# Mutating a minibinder against a Gemmatimonadales DNA ligase family protein

The target is an ATP-dependent DNA ligase family profile domain-containing protein from a Gemmatimonadales bacterium.

Target sequence: MPTSSHPKPSDLRRAAGLPHINPLVLVSRTDPFDNPDWLFEPKYDGFRGILYTSSLGCEIRSRRDFQFDRFGDLCNRIAGVLGQREAILDGEIVALNRQGKPVFRDLIRGQGFIAFAAFDLLWLDGTDLRSQPLAERKRLLGDLLPEDTGPLYKILTLEEHGRALFSAIKKMDLEGIVAKRKADPYTPATQWSKIKNPGYSQGEGRGDLFRPRERRRAERVTE

Starting binder: MKELNIVVQEFTIKGRKVYLVLVEDEDGEVYFKLVDADTGEVLYVLEDPEEMNKFLFNDYREFLD

Backbone model:
Amino acid sequence: MPTSSHPKPSDLRRAAGLPHINPLVLVSRTDPFDNPDWLFEPKYDGFRGILYTSSLGCEIRSRRDFQFDRFGDLCNRIAGVLGQREAILDGEIVALNRQGKPVFRDLIRGQGFIAFAAFDLLWLDGTDLRSQPLAERKRLLGDLLPEDTGPLYKILTLEEHGRALFSAIKKMDLEGIVAKRKADPYTPATQWSKIKNPGYSQGEGRGDLFRPRERRRAERVTE
Amino acid sequence: MKELNIVVQEFTIKGRKVYLVLVEDEDGEVYFKLVDADTGEVLYVLEDPEEMNKFLFNDYREFLD
């Protein structure tokens, strides 16, 4: 049997000279809306992750900055897709079923196809992108990954038509949408708006004690 | 009254440029369709929620063969 010793968690950020990213907060909004200065995206049900990669390795950090060791294989595959480029991605770790739908219970239990759905690019090859408008960071993310290469995917994003997207999201039985201003930088003052689907089937019973405890424990275990 | 068509994404499948289009029809129903970007031909209509989900992550090639 192997000994109980294990290497200390990697701190790629320190070794590679990368900044600590505080993930942007989402604020609740009740109703979808249309606005040409805004981008709208599906809100996928999973774990928020900040992915750090460079020639020195890869790590994913949770919303509360715990290292997600259990997603090491996911991280290594993404680093390979990015060719060891120095980058920081903001995204959602999801477990996809055979129909391509995120299933939160599968994520908690380590089942399904584990993927990273990226929605922002914060750092690229020595350049801090956080002061750039979201629209520019999205364009650079598209340049970095011109074709989705599993397990790394770009989240679908559309301009202006939040109501139509929300209607589609309800039909697809997904968690909701996120609305973001095109011109916003990635800063502590920036707020993204979440608009939840009240009919979302995977939200029922989630308030039970078992689910929140398992989710918090899973995040802490990856330290 | 008027059908709304929103080009959401452009991508290439087997050398073919394709748009993913979000549609809101005259009755207020929403769905997606795949459209040949060069000819405007509707290649596939994604109305079933299962098809819509299946397409978005990995199954789009299935809908064009």

All structures and binding outcomes here are a model's predictions, computed rather than measured.

1. What does E24V do in the binder's second strand? It is predicted to improve binding over the starting design, and the mutant becomes the template for further mutations. Binder Glu24 only grazes target Ala164, whereas Val24 rests against it, so a nonpolar side chain probably suits this small helix residue better than a charged one. Nearby, binder Val30 gains side-chain contact with target Lys171, and binder Phe32 leaves target Ala168.

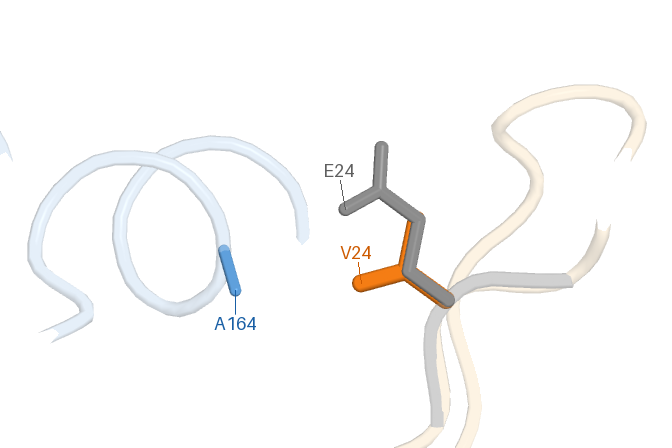
E24V beside target Ala164, with the old side chain gray, the new one orange and the target blue. Here and below, any dashes link polar atoms that lie close in one sampled model; only those that persist from model to model count as bonds in the text.

2. How does Y19N/L56W/Y60Q compare with the template? It is about level by the score, so the template stays. In the loop after the binder's first helix, Trp56 trades leucine's contacts with target Met172 and Leu174 for one with Leu156, perhaps an even hydrophobic exchange. Binder positions 19 and 60 make no lasting contact with the target before or after.

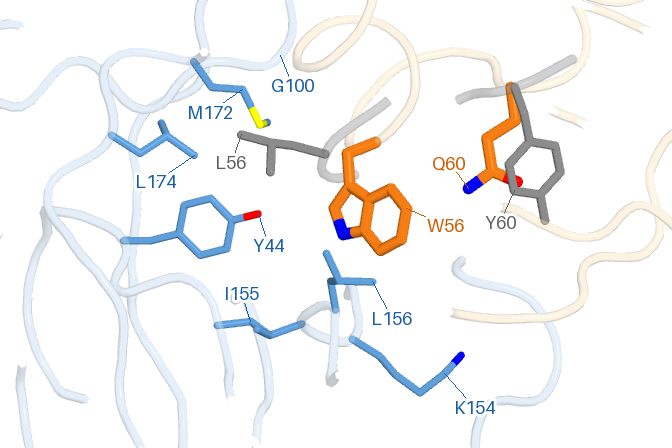
L56W and Y60Q with target residues including Leu156, Met172 and Leu174.

3. What follows from M52R/F57Q/N58Q, in the first helix and the adjoining loop? Predicted binding is far weaker, and the mutant is dropped. In the template, Met52 lies against target Ala168, Lys171 and Met172, binder Phe57 nestles among target residues including Tyr44, Leu96 and Tyr153, and binder Asn58 hydrogen-bonds to target Asp148. The mutant cannot be placed reliably. Making two hydrophobic anchors polar is a likely cause, though the mutations are not tested separately.

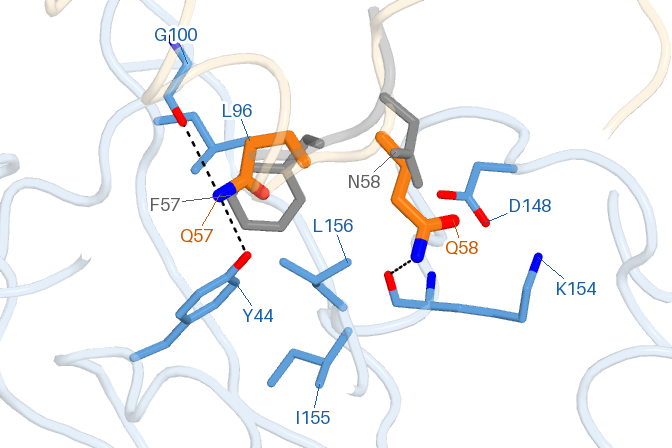
F57Q and N58Q with target residues including Tyr44, Leu96 and Asp148.

4. How does F32P/E50Q/F57M fare? It underperforms badly in silico and is set aside. With no dependable bound structure, only the old contacts offer clues: binder Phe32 meets target Met172, binder Glu50 meets target Gln99, and binder Phe57 occupies the patch around target Tyr44. Proline may disrupt the third strand, and flexible methionine may be a poor substitute for an aromatic ring.

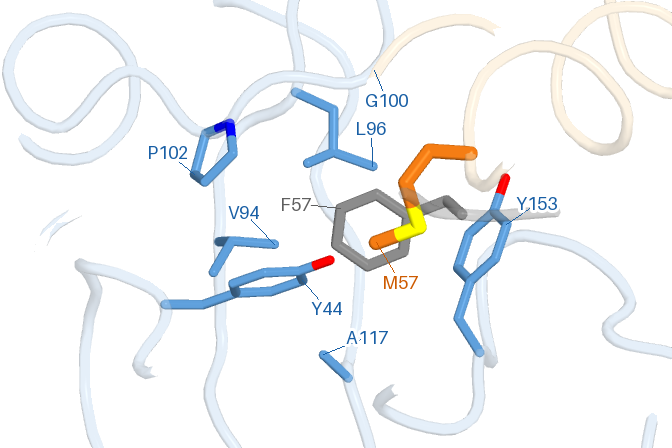
F57M with target residues including Tyr44, Leu96, Pro102 and Tyr153.

5. What is the effect of V8A/L56Y/N58G? Predicted binding is stronger, and this mutant becomes the template. Binder Tyr56 leaves leucine's partners, target Met172 and Leu174, to lie against Tyr153 and hydrogen-bond to the backbone of Lys154 and Leu156. In the binder's first strand, Ala8 keeps valine's contacts with target Leu156 and Leu158 and adds a backbone-to-backbone hydrogen bond with Thr157. Together these gains may outweigh the bond to target Asp148 that binder Gly58 gives up.

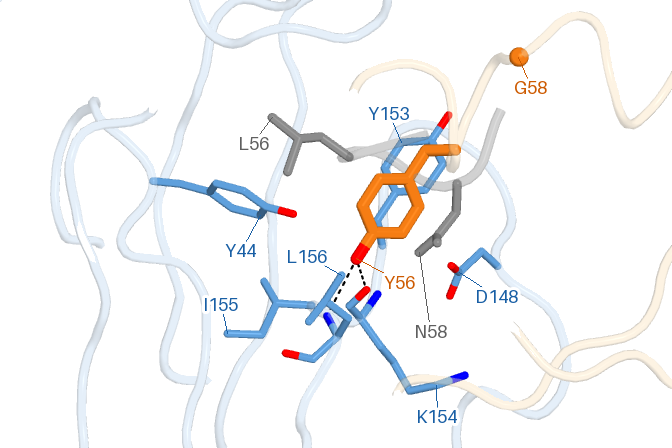
L56Y and N58G near target Asp148, Tyr153, Lys154 and Leu156, with the old binder laid onto the new pose.

6. What happens with Q9E alone, in the first strand? The mutation is predicted to impair binding and is not kept. Binder Gln9 rests on target Leu156, while Glu9 instead forms a salt bridge with target Lys154. The backbone bond between binder Ala8 and target Thr157 also disappears. The new charge pair apparently does not repay the lost fit along the strand.

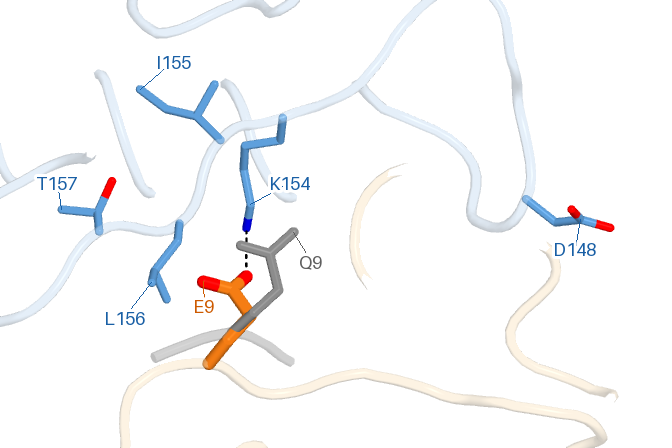
Q9E with target residues including Lys154, Leu156 and Thr157.

7. Where does P49I/E50S/K54N, all in the first helix, leave the design? The mutant is far inferior by the score, and the template stands. Binder Ile49 adds target Met172 to proline's contact with Lys171. At target Gln99, binder Ser50 is almost out of reach, and binder Asn54 replaces packing with a backbone hydrogen bond. The cost may lie with their neighbors: binder Glu47 and Met52 lose hold of target Lys171, and binder Phe32 parts from target Met172.

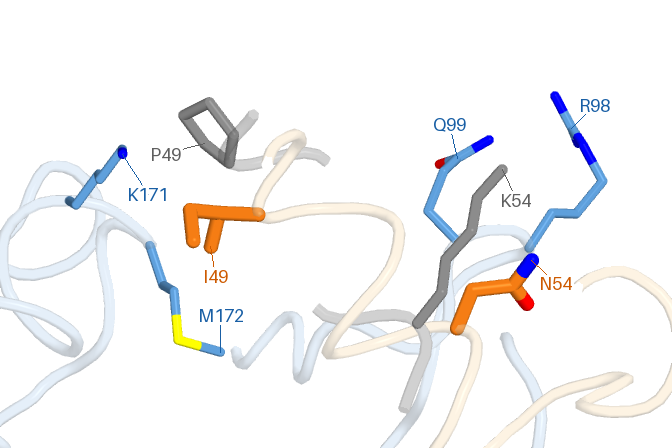
P49I and K54N with target Arg98, Gln99, Lys171 and Met172.

8. What comes of A8G/P49S/N53S? Predicted binding is much weaker, so none of these is carried forward. Binder Gly8 loses alanine's packing and its bond to target Thr157, and binder Ser49 only brushes target Lys171. Binder Ser53 lacks asparagine's close fit against target Lys101 and Met172, along with the hydrogen bond to the Met172 backbone. The smaller residues seem to loosen several parts of the interface at once.

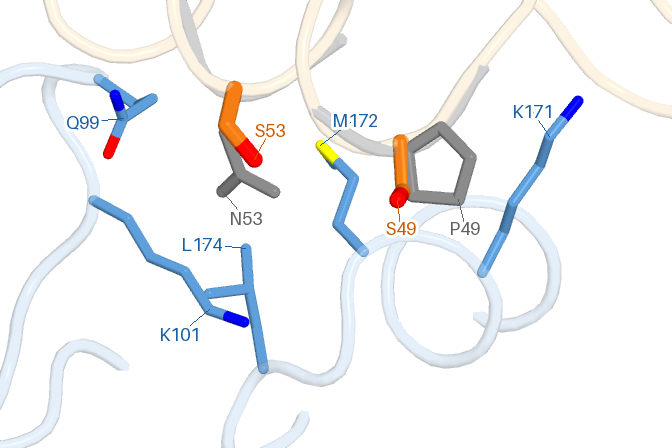
N53S and P49S with target residues including Lys101, Lys171 and Met172.

9. How does I6V/Q9N/L22R, in the first two strands, perform? It underperforms heavily in silico and is discarded. In the template, Ile6 touches target Leu158 and His161, binder Gln9 touches target Leu156, and binder Leu22 sits among target Leu158, Ala164 and Ala168. No trustworthy complex emerges for the mutant. Charged arginine looks ill suited to that nonpolar site, although the two shortened side chains may contribute.

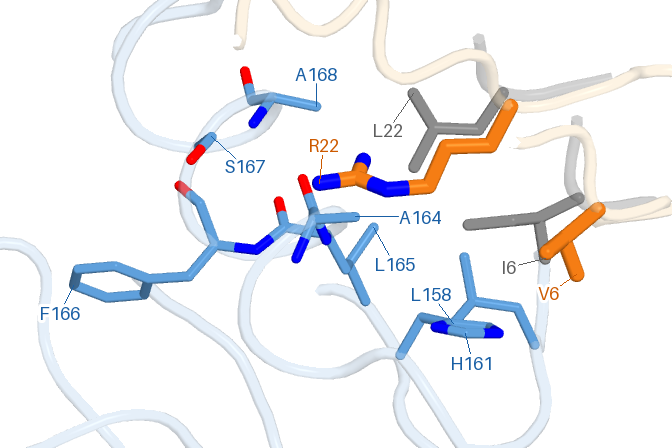
L22R and I6V near target Leu158, His161, Ala164 and Ala168, with the mutant laid onto the earlier design's pose.

10. Does A8V/N53L/Y56L shift predicted binding? It stays about the same, and the template is retained. Restoring binder Val8 and Leu56 removes the hydrogen bonds to target Lys154, Leu156 and Thr157. Binder Leu53 loses asparagine's hydrogen bond too, but still touches target Lys101 and Met172 and now reaches Leu174. Added hydrophobic contact may offset the missing bonds.

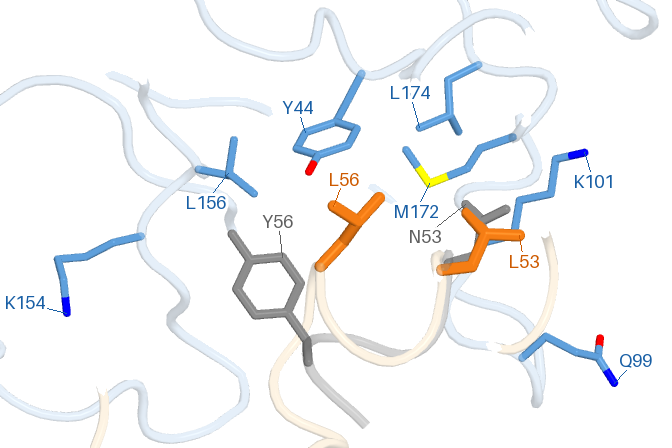
N53L and Y56L with target residues including Lys101, Met172 and Leu174.

11. What does L22T do by itself? It is predicted to impair binding severely and is rejected. The binder no longer settles into a reliable position on the target. Threonine is shorter and more polar than leucine, and probably cannot fill the space among target Leu158, Ala164 and Ala168. Because this mutation comes alone, it singles out binder Leu22 as important.

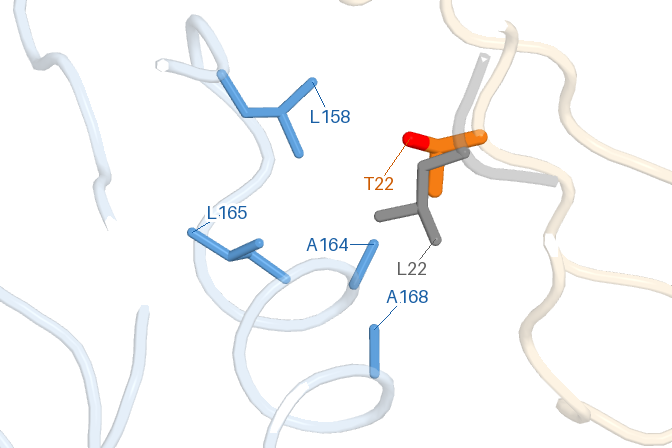
L22T with target Leu158, Ala164, Leu165 and Ala168.

12. How does T12N/F32I/E50Q measure up? It is greatly inferior by the score, leaving the template unchanged. Binder Asn12 keeps little of threonine's contact with target Glu147, and binder Ile32 loses phenylalanine's contact with target Met172, while binder Gln50 still meets target Gln99. Hydrogen bonds to the backbone of target Leu156 and Thr157 also vanish. Losing the ring at position 32 may matter, but its share cannot be separated out.

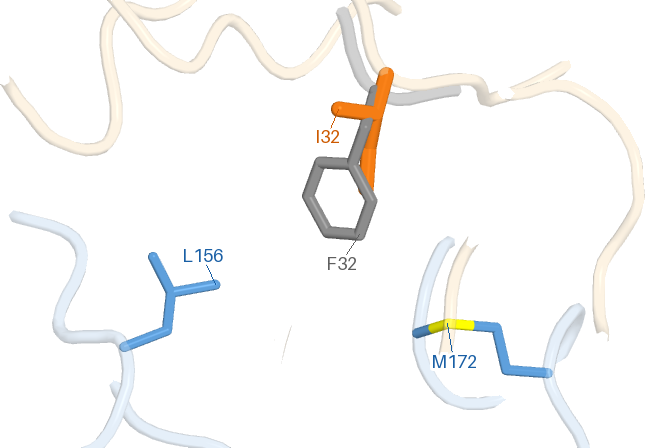
F32I with target Leu156 and Met172.

13. What about E50S/N53L/Y56M? It roughly matches the template in silico and is not adopted. Binder Met56 exchanges tyrosine's contacts for packing against target Pro42, Tyr44, Leu156 and Met172, and binder Leu53 again reaches target Leu174, so nonpolar contact may again compensate. Binder Ser50 scarcely meets target Gln99, which suggests that this loss alone does not explain mutant 7.

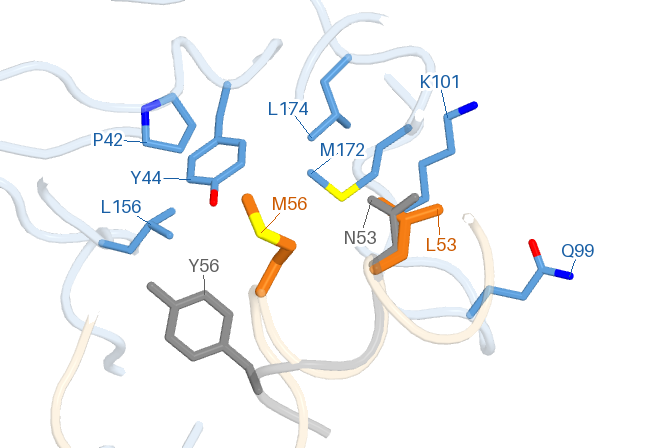
Y56M and N53L near target Tyr44, Leu156, Met172 and Leu174, with the old binder laid onto the new pose.

14. What results from V24M/P49K/E50M? The mutant outperforms the template in silico and replaces it. Binder Met24 reaches target Ala164, a contact that Val24 largely lost in mutant 5. Binder Lys49 and Met50 keep their predecessors' partners, target Lys171 and Gln99 respectively, while binder Tyr56 loses its bond to target Leu156. The longer reach at position 24 is a plausible benefit, but the gain belongs to the three mutations together.

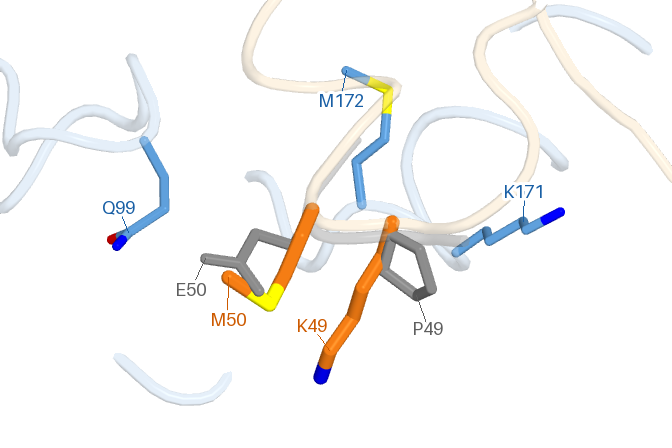
P49K and E50M with target Gln99, Lys171 and Met172.

15. How does the design respond to K49P/Y56W/Y60Q? Predicted binding is far weaker, and the template is kept. Binder Pro49 still touches target Lys171, and binder position 60 stays off the interface. Binder Trp56 moves to target Leu156, giving up tyrosine's contact with Tyr153 and bond to Lys154. The first strand loosens too, with binder Leu4 leaving target His161 and binder Ala8 leaving target Leu156 and Thr157. Tryptophan is tolerated in mutant 2, so any cost at position 56 may reflect the loss of tyrosine more than bulk itself.

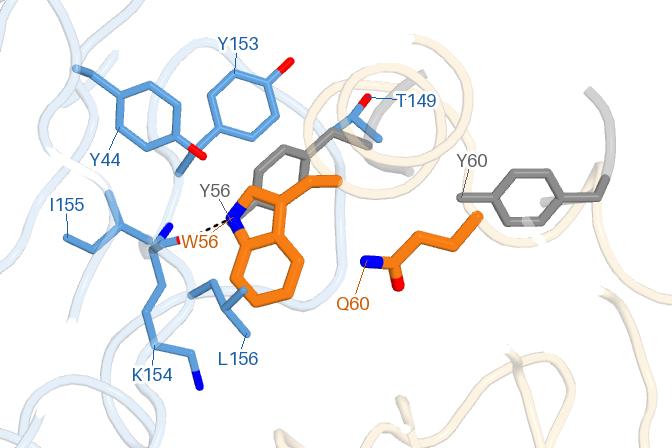
Y56W and Y60Q with target residues including Tyr153, Lys154 and Leu156.

The best design overall is mutant 14, which carries V8A/E24M/P49K/E50M/L56Y/N58G. Its interface is modelled with confidence, and its predicted binding is far stronger than that of the starting design.

Final binder: MKELNIVAQEFTIKGRKVYLVLVMDEDGEVYFKLVDADTGEVLYVLEDKMEMNKFYFGDYREFLD

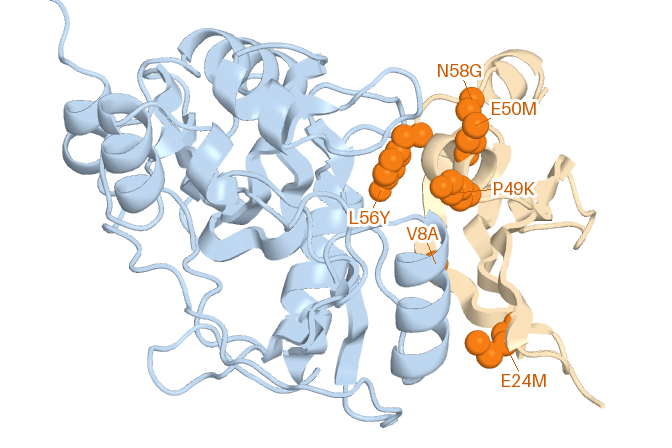
The whole final complex, with the target pale blue, the binder pale orange and side chains that differ from the start as orange spheres.

The predictions favor a binder that covers this target's nonpolar patches and hydrogen-bonds to its exposed backbone. Against the target helix spanning Ala164 to Met172, the clearest need is binder Leu22, supported by a nonpolar residue at 24 and probably by Phe32 and Met52. Binder Phe57 appears to supply an aromatic anchor near target Leu96 and Tyr153, though it is only changed alongside other residues. Along target Lys154 to His161, the favored binder has Ile6, a small Ala8 and a neutral Gln9.

Binder Asn53 and Tyr56 combine packing with bonds to the target backbone, although leucine at 53 paired with leucine or methionine at 56 does about as well in the mutants tried. Binder Lys49 and Met50 are favored in company with Met24. The predictions argue against polar or charged residues at the hydrophobic anchors, against shrinking several contact residues at once, and against gaining a salt bridge at position 9 at the expense of the strand's fit.